# Side-chain replacements in an antibody Fv designed against Paracoccus enoyl-CoA hydratase

## The starting design

The starting design is an antibody Fv modelled against enoyl-CoA hydratase from Paracoccus, whose sequence here may be a single domain. All structures are computed, and every effect on binding comes from a calculation on the interface rather than an experiment.

Target: MNRTRAGLMIAVLILAACRFPTDPDHTAQSVEGGTLKVGALTPLETTDRTAVERIAAAFDADLRIIENDPHRLFAMLEEGSVQIVAGNIPEDTPFKSSVALTDPIGDLRLSGETKQRVLAVKQGENAFLIRVNRALARSAHE

Starting design: VH: QVQLVQSGAEVKKPGASVKVSCKASGYTFDDDSTSWVRQAPGQGLEWMGVIITGRTPKYAQKLQGRVTMTTDTSTSTAYMELRSLRSDDTAVYYCARPEEPGKIVWGQGTTVTVSS VL: DIQMTQSPSSLSASVGDRVTITCRASEDVFYYLSWYQQKPGKAPKLLIYATSYLATGVPSRFSGSGSGTDFTLTISSLQPEDFATYYCQQLNALYTFGQGTKLEIK

In silico complex, binder last:
Amino acid sequence: MNRTRAGLMIAVLILAACRFPTDPDHTAQSVEGGTLKVGALTPLETTDRTAVERIAAAFDADLRIIENDPHRLFAMLEEGSVQIVAGNIPEDTPFKSSVALTDPIGDLRLSGETKQRVLAVKQGENAFLIRVNRALARSAHE
Amino acid sequence: QVQLVQSGAEVKKPGASVKVSCKASGYTFDDDSTSWVRQAPGQGLEWMGVIITGRTPKYAQKLQGRVTMTTDTSTSTAYMELRSLRSDDTAVYYCARPEEPGKIVWGQGTTVTVSS
Amino acid sequence: DIQMTQSPSSLSASVGDRVTITCRASEDVFYYLSWYQQKPGKAPKLLIYATSYLATGVPSRFSGSGSGTDFTLTISSLQPEDFATYYCQQLNALYTFGQGTKLEIK
């Protein structure tokens, strides 16, 4: 009788603990004072480079840029091997359902249209995204 | 310096299989993708597939079911196996890997000849 | 699979000419397009990646432009070593090549 009630209480507490969201990969903690790895889909133009440099500065992190093909870079983002993917990403990117997008960092001309330029981060790293967007808001005042 | 060294030329009969190796030297194999590309005599380049170490390969639709791409990280070697060979599989087979921004390393090519 | 169509399939030109080769994708490939040069008996050589960026060691007479579905490779002043076959490749999905453009001496 006591073991059955104790077992139920333990199971309930475990489920309640699992309902409090945290960043699954703890990206903000891992980048703080360490290395910010950015996957670059293109050589970074000024707008993209300035944005990732300001994010790295906000985390007091060394910036490391890794260029590769799109499928490899988004696989690295999903794995956590890079924390940001950058390089001429429009807000309507074909990857938008599998990543989290930052606030716009500028304009992008694509196929004769002007679109919002964004960066991509891993879905579920919400505290990291909030800090990234905060750093980007500072760059908007300059 | 990164080099990709492929296995030697092969002569096969229709219905056989061929397995081409691609050994990398000069950096770790476990972080990169390997693409396989073939070229029949007098024809253009044909993308066959790509494998990223530790992930499921992606293959060109026309080769689905006949091709298997694998890696061996202990030897830094990628493999491409093509089964149920036909005469129109006669080609030079290349492996290719990105090395750094703006640079792709290609293997020397492996000639596979399918004839009776 | 995304189909890549090059135009023209072949052309003849003289040293010093300006040459333009086009590549059209059946679907939007954004900026994910590369250009390669291939000479007989050799592996392909990367010329341009991400639409417009020169690969390591490629001369500045080569340039690329475009986005979405329409892309262009330009050689501003043709040199003897530029007579080759040129391929585009999209890297948005499954990395398909164009059929190639053979550039011959006139």
């Amino acid at each position: 009788m006591n073991r059955t009630r104790a077992g139920l209480m333990i199971a309930v507490l475990i489920l309640a603990a699992c309902r409090f969201p945290t960043d699954p990969d703890h990206t903000a903690q891992s980048v703080e004072g360490g290395t910010l790895k950015v996957g670059a889909l293109t050589p970074l133009e000024t707008t993209d480079r300035t944005a990732v440099e300001r994010i790295a500065a906000a985390f007091d992190a060394d910036l490391r840029i890794i260029e590769n093909d799109p499928h490899r870079l988004f696989a690295m983002l999903e794995e956590g091997s890079v924390q940001i993917v950058a390089g001429n990403i429009p807000e309507d990117t074909p990857f938008k359902s599998s990543v989290a997008l930052t606030d716009p960092i500028g304009d992008l001309r694509l196929s004769g249209e002007t679109k919002q330029r964004v960066l991509a981060v891993k879905q579920g790293e919400n505290a990291f995204l909030i800090r990234v967007n905060r750093a980007l808001a500072r760059s908007a005042h300059e | 310096q990164v080099q990709l060294v492929q296995s030697g030329a092969e002569v096969k009969k229709p219905g056989a299989s061929v397995k081409v190796s691609c050994k990398a030297s000069g950096y770790t194999f476990d972080d990169d993708s390997t693409s396989w590309v073939r070229q029949a005599p007098g024809q253009g380049l044909e993308w066959m597939g790509v494998i990223i170490t530790g992930r499921t390969p992606k293959y060109a639709q026309k080769l689905q079911g006949r091709v298997t791409m694998t890696t061996d990280t202990s030897t830094s070697t990628a493999y491409m196996e093509l089964r149920s060979l036909r005469s129109d599989d006669t080609a030079v087979y290349y492996c290719a890997r990105p090395e750094e921004p703006g640079k792709i390393v290609w293997g020397q090519g492996t000639t596979v000849t399918v004839s009776s | 699979d995304i189909q890549m169509t090059q135009s023209p399939s072949s052309l003849s030109a003289s040293v010093g000419d300006r040459v333009t080769i086009t590549c059209r994708a059946s679907e939007d490939v954004f900026y994910y397009l590369s250009w390669y040069q291939q000479k007989p008996g050799k592996a392909p050589k990367l010329l341009i990646y991400a639409t417009s960026y020169l690969a390591t060691g490629v001369p500045s007479r080569f340039s690329g432009s475009g986005s979405g579905t329409d892309f262009t490779l330009t050689i501003s002043s043709l040199q003897p070593e530029d007579f080759a076959t040129y391929y585009c490749q999209q890297l948005n999905a499954l990395y398909t090549f164009g059929q190639g453009t053979k550039l011959e001496i006139k």

Binder residues carry H: for the heavy chain or L: for the light chain, and target residues have no prefix. Numbering is sequential along each chain.

The heavy chain lies against a target helix, with H:I52 on R72, H:K58 at H71 and H:R55 reaching A75 and E78. L:Y95 meets the start of this helix at D69 and H71. The rest of the light chain mostly covers loops. L:Y49, L:A50 and L:Y53 sit over T42 and P43, while L:F30, L:Y31 and L:Y32 span a surface that includes P70, P90, P94 and L110.

## Trial 1: L:Y53F

L:Y53, in CDR-L2, rests on T42 and P43 and hydrogen-bonds to E45. Per the model, replacing it with phenylalanine probably lowers affinity for the target.

The variant cannot be placed with confidence, so its contacts are unknown. Phenylalanine keeps the ring but lacks the hydroxyl, which suggests that the bond to E45 is useful in this arrangement. The starting design remains the running best.

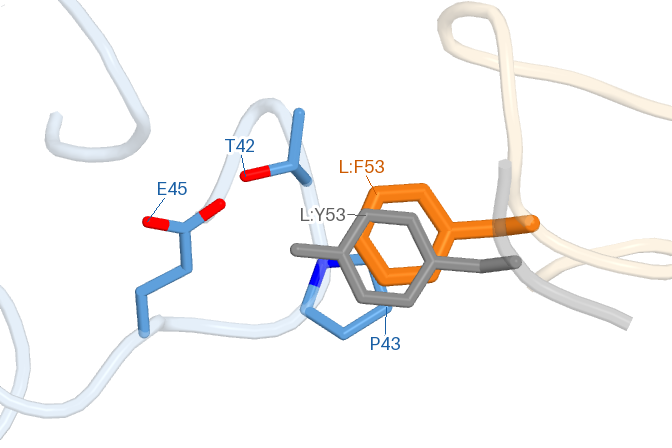
L:Y53F beside T42, P43 and E45, with the old side chain in gray, the new one in orange and target residues in blue. Dashes in these pictures mark polar contacts in a single prediction; the text follows the consensus of the predictions, so the two can differ.

## Trial 2: H:R55F and L:Y31G

H:R55, in CDR-H2, lies against A75 and forms a salt bridge with E78. L:Y31, in CDR-L1, contacts N88, L108 and L110 and hydrogen-bonds to the R109 backbone. The predicted outcome of the two replacements is a loss of binding to the target.

No reliable complex emerges, and the pair is dropped. Phenylalanine offers no polar partner for the glutamate, and glycine removes a side chain while loosening the loop. Either could be responsible.

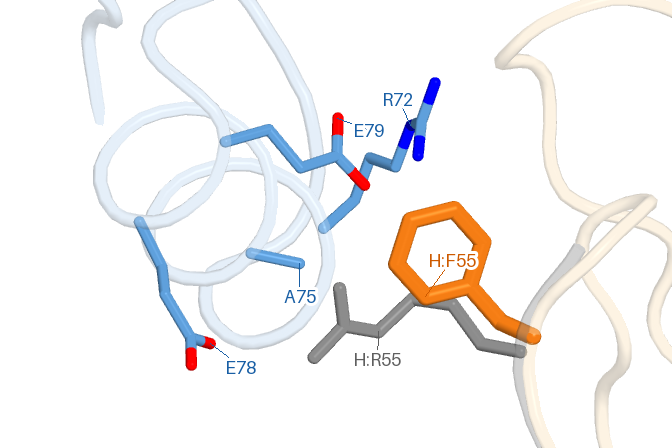
H:R55F near R72, A75, E78 and E79, with the variant superimposed on the earlier complex.

## Trial 3: L:L91D and L:A93V

In CDR-L3, L:L91 grazes D69, P70 and H71, while L:A93 has no persistent contact with the target. It would seem that these replacements leave predicted affinity much lower.

The binding geometry becomes uncertain, and neither is kept. Aspartate would bring negative charge close to D69, and a branched valine might disturb the loop, but the trial does not separate these effects.

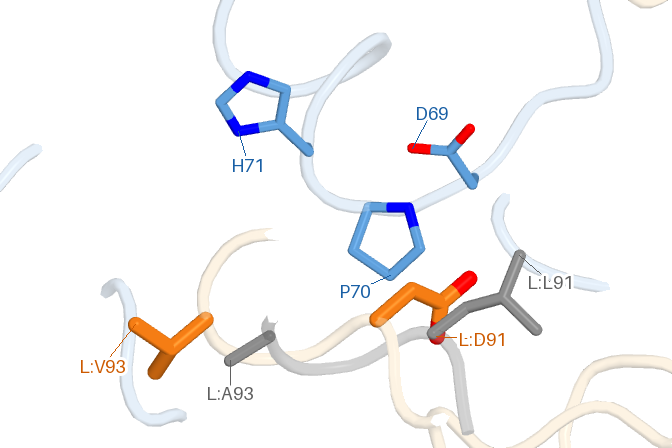
L:L91D and L:A93V with target residues D69, P70 and H71.

## Trial 4: L:N92V

L:N92, also in CDR-L3, makes only glancing contact with H71 and P94. Per the model, valine here probably boosts affinity for the target by a large margin.

L:V92 settles against P94. A proline ring presents a nonpolar face and has no backbone NH to donate, so a compact hydrophobic side chain plausibly suits it better than an amide. This variant becomes the running best.

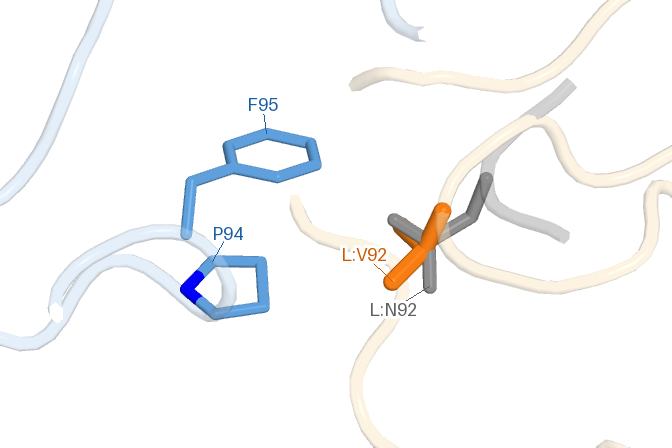
L:N92V next to P94 and F95.

## Trial 5: H:R55H

In the running best, H:R55 contacts A75 and pairs with both E78 and E79. The computed outcome of replacing it with histidine is no real change in binding.

H:H55 still lies on A75 and hydrogen-bonds to E79. A polar contact thus appears able to stand in for the salt bridges at this end of the helix. With nothing gained, arginine stays.

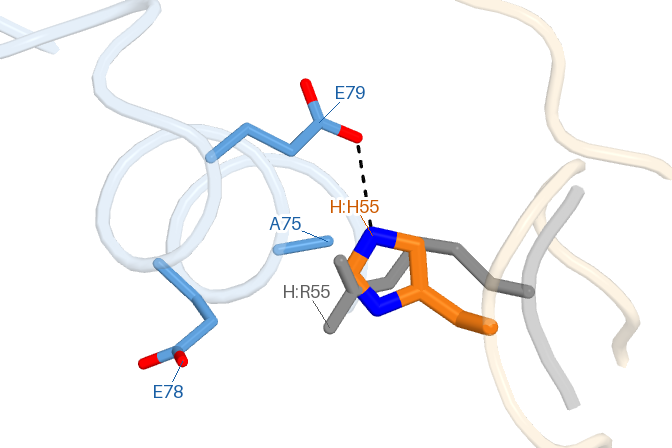
H:R55H alongside A75, E78 and E79.

## Trial 6: L:Y49L and L:Y95R

The framework residue L:Y49 leans on P43. L:Y95, in CDR-L3, lies against H71 and hydrogen-bonds to D69 and the H71 backbone. It would seem that the two replacements leave modelled affinity far lower.

L:L49 has no lasting hold on the target. L:R95 forms a salt bridge with D69 but gives up the H71 contacts, and L:Y31 loses touch with L108. The new charge pair apparently cannot make up for the lost aromatic packing, although the share of each replacement is unknown. Both tyrosines stay.

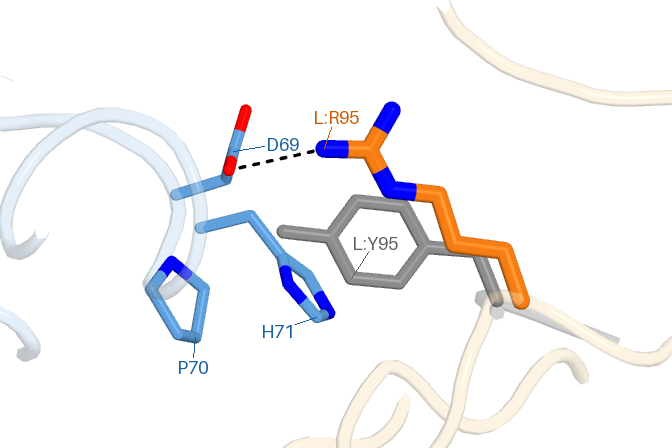
L:Y95R near D69, P70 and H71.

## Trial 7: H:S33R

H:S33, in CDR-H1, brushes D69 and R72. Per the model, arginine at this position probably lowers affinity sharply.

The variant has no trustworthy placement and is set aside. Although D69 offers an opposite charge, a long cationic side chain may be too bulky for the space and may be repelled by R72.

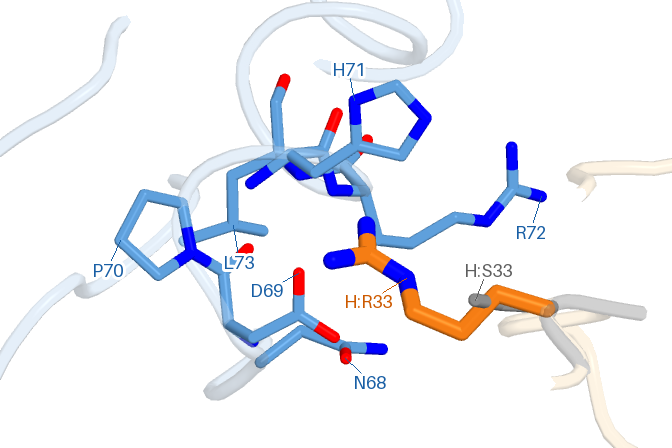
H:S33R, overlaid on the earlier complex, beside the target stretch from N68 to L73.

## Trial 8: L:F30K

L:F30, in CDR-L1, nestles against P90, P94 and L110. The expected outcome of replacing it with lysine is a large loss of binding.

The model no longer settles on a dependable complex. These target side chains are all nonpolar, so lysine probably sacrifices the broad contact of the ring and brings a charge that is costly to bury. Phenylalanine is retained.

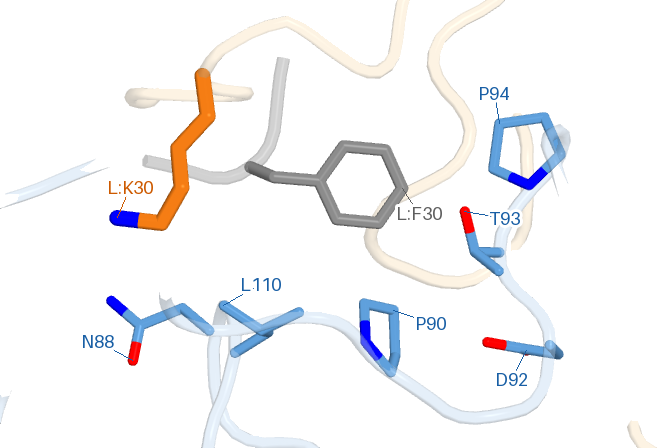
L:F30K among N88, P90, D92, T93, P94 and L110.

## Trial 9: L:Y53F

This replacement is now made on the design carrying L:V92, in which L:Y53 contacts only P43. It would seem to leave predicted affinity where it was.

L:F53 keeps the P43 contact, and L:S67 gains a backbone hydrogen bond with S111. Unlike in trial 1, the tyrosine has no bond to E45 to lose, which may explain why the same replacement is tolerated here. The running best is unchanged.

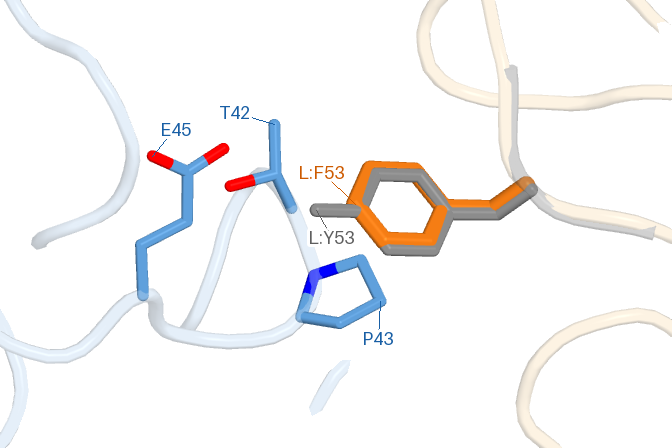
L:Y53F with T42, P43 and E45.

## Trial 10: L:Y31N

L:Y31 lies across N88, L108 and L110 and hydrogen-bonds to the R109 backbone. Per the model, asparagine here probably boosts affinity for the target.

L:N31 hydrogen-bonds to the N88 backbone and still touches L110. Its neighbours gain contacts, L:F30 with D92 and L:Y32 with P94. Farther off, H:P98 meets N68, while L:A50 leaves T42. The shorter side chain may let the loop seat more closely while still anchoring it, which glycine's lack of a side chain would not allow. The replacement joins L:N92V in the running best.

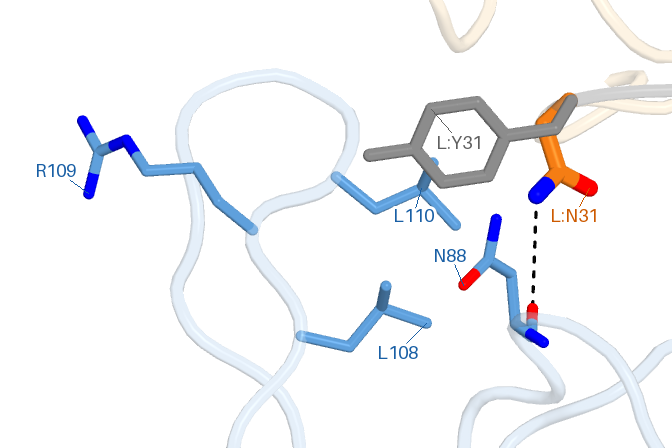
L:Y31N beside N88, L108, R109 and L110.

## Trial 11: H:E100I

H:E100, in CDR-H3, makes no consistent contact with the target. The modelled outcome of replacing it with isoleucine is no appreciable change in binding.

H:I100 does not engage the target either, which probably explains why so different a side chain matters so little. It is not adopted from this trial.

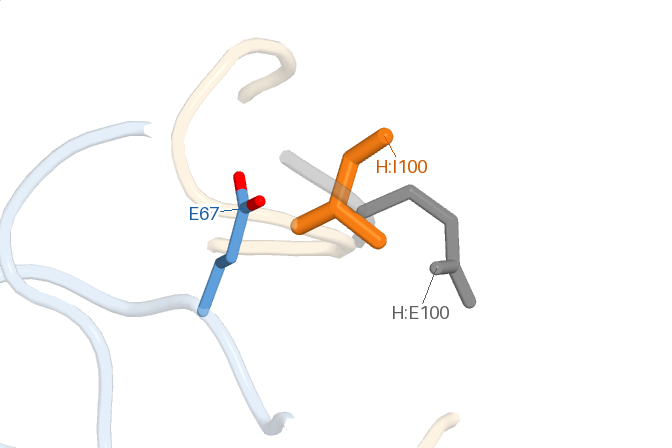
H:E100I with target residue E67.

## Trial 12: H:P98S and L:Y32T

H:P98, in CDR-H3, rests against N68. L:Y32, in CDR-L1, contacts L41, P70, P94 and F95. It would seem that the two replacements leave computed affinity much lower.

The position of the Fv becomes unreliable, and the pair is discarded. Threonine is probably too short to fill the hydrophobic site that tyrosine occupies, but serine may also relax CDR-H3, so the loss cannot be assigned to one alone.

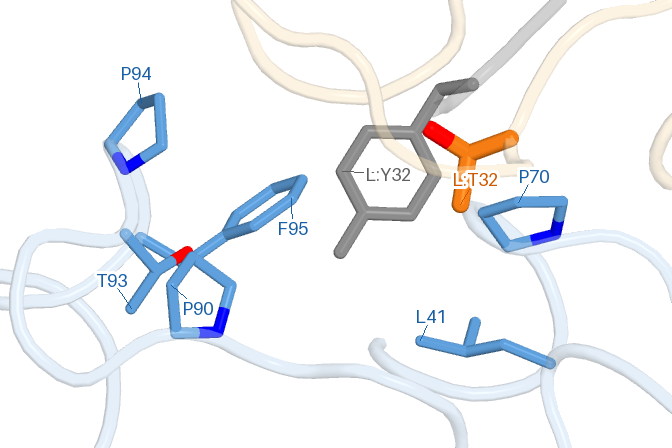
L:Y32T amid L41, P70, P90, T93, P94 and F95.

## Trial 13: H:D32N and L:D28N

H:D32, in CDR-H1, forms a salt bridge with R72. L:D28, in CDR-L1, lightly touches S111 and K115. Per the model, replacing both with asparagine probably does not alter affinity.

H:N32 hydrogen-bonds to N68, H:S33 gains a hydrogen bond to D69, and L:N28 makes no regular contact. The new bonds may offset the lost salt bridge. Neither replacement is carried forward.

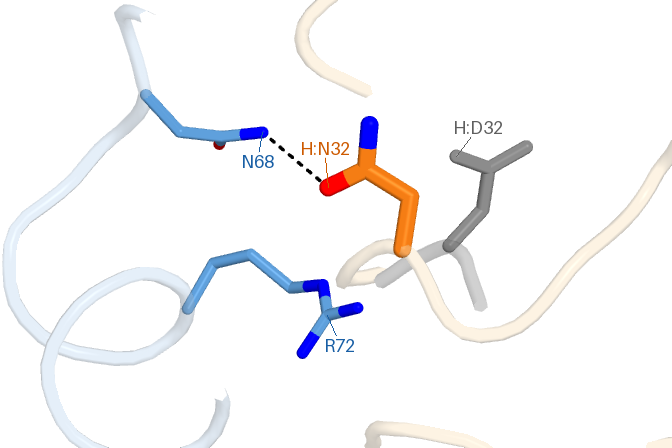
H:D32N near N68 and R72.

## Trial 14: H:P98N and H:E100I

In CDR-H3 of the running best, H:P98 contacts N68 and H:E100 remains clear of the target. The predicted outcome of the two replacements is a gain in binding.

H:N98 hydrogen-bonds to N68 and D69, while H:I100 just reaches E67. H:D31 gains a salt bridge with R72 and H:P101 a contact with N68, although L:Y49 loses a hydrogen bond to E67. Because H:E100I alone made no real difference on the same design, the gain likely comes from H:P98N, whose amide can pair with this polar loop as proline cannot. A joint effect remains possible, and both are kept.

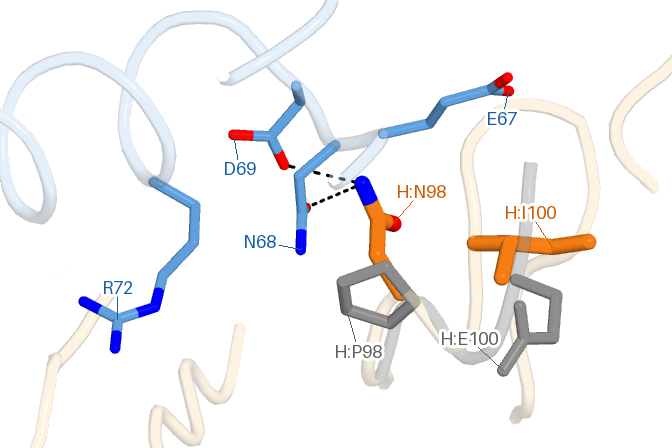
H:P98N and H:E100I with E67, N68, D69 and R72.

## The final design

The best design overall carries L:N92V, L:Y31N, H:P98N and H:E100I. Its interface is modelled with confidence, and it is predicted to bind far better than the starting design.

Final design: VH: QVQLVQSGAEVKKPGASVKVSCKASGYTFDDDSTSWVRQAPGQGLEWMGVIITGRTPKYAQKLQGRVTMTTDTSTSTAYMELRSLRSDDTAVYYCARNEIPGKIVWGQGTTVTVSS VL: DIQMTQSPSSLSASVGDRVTITCRASEDVFNYLSWYQQKPGKAPKLLIYATSYLATGVPSRFSGSGSGTDFTLTISSLQPEDFATYYCQQLVALYTFGQGTKLEIK

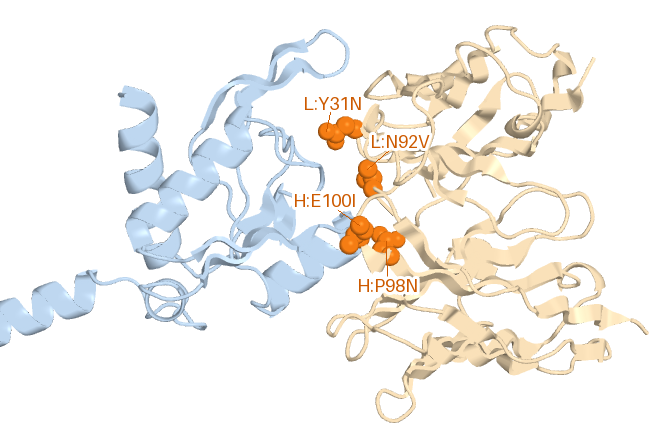
The whole final complex, with the target in pale blue, the binder in pale orange and side chains that differ from the start as orange spheres.

## What the predictions favor

On the nonpolar surface formed by P70, P90, P94 and F95, the predictions favor aromatic rings at L:30 and L:32 and a compact hydrophobic residue at L:92. At its edge, a short amide at L:31 suits the N88 backbone. Tyrosines at L:49 and L:95 cover P43 and H71, though they were only replaced together. Tyrosine is also the safer choice at L:53, where its hydroxyl bonds to E45 and N88 in the final design.

The polar loop at N68 and D69 favors a hydrogen-bonding amide at H:98. Along the helix, H:V50, H:I52 and H:K58 cover H71, and H:D31 pairs with R72. Arginine or histidine at H:55 serves the glutamates farther along, while H:100 appears permissive.

The predictions argue against lysine at L:30 and a bulky cation at H:33. With less certainty, since these were tried only in pairs, they also disfavor an acid at L:91, phenylalanine at H:55, glycine at L:31 and a small residue at L:32.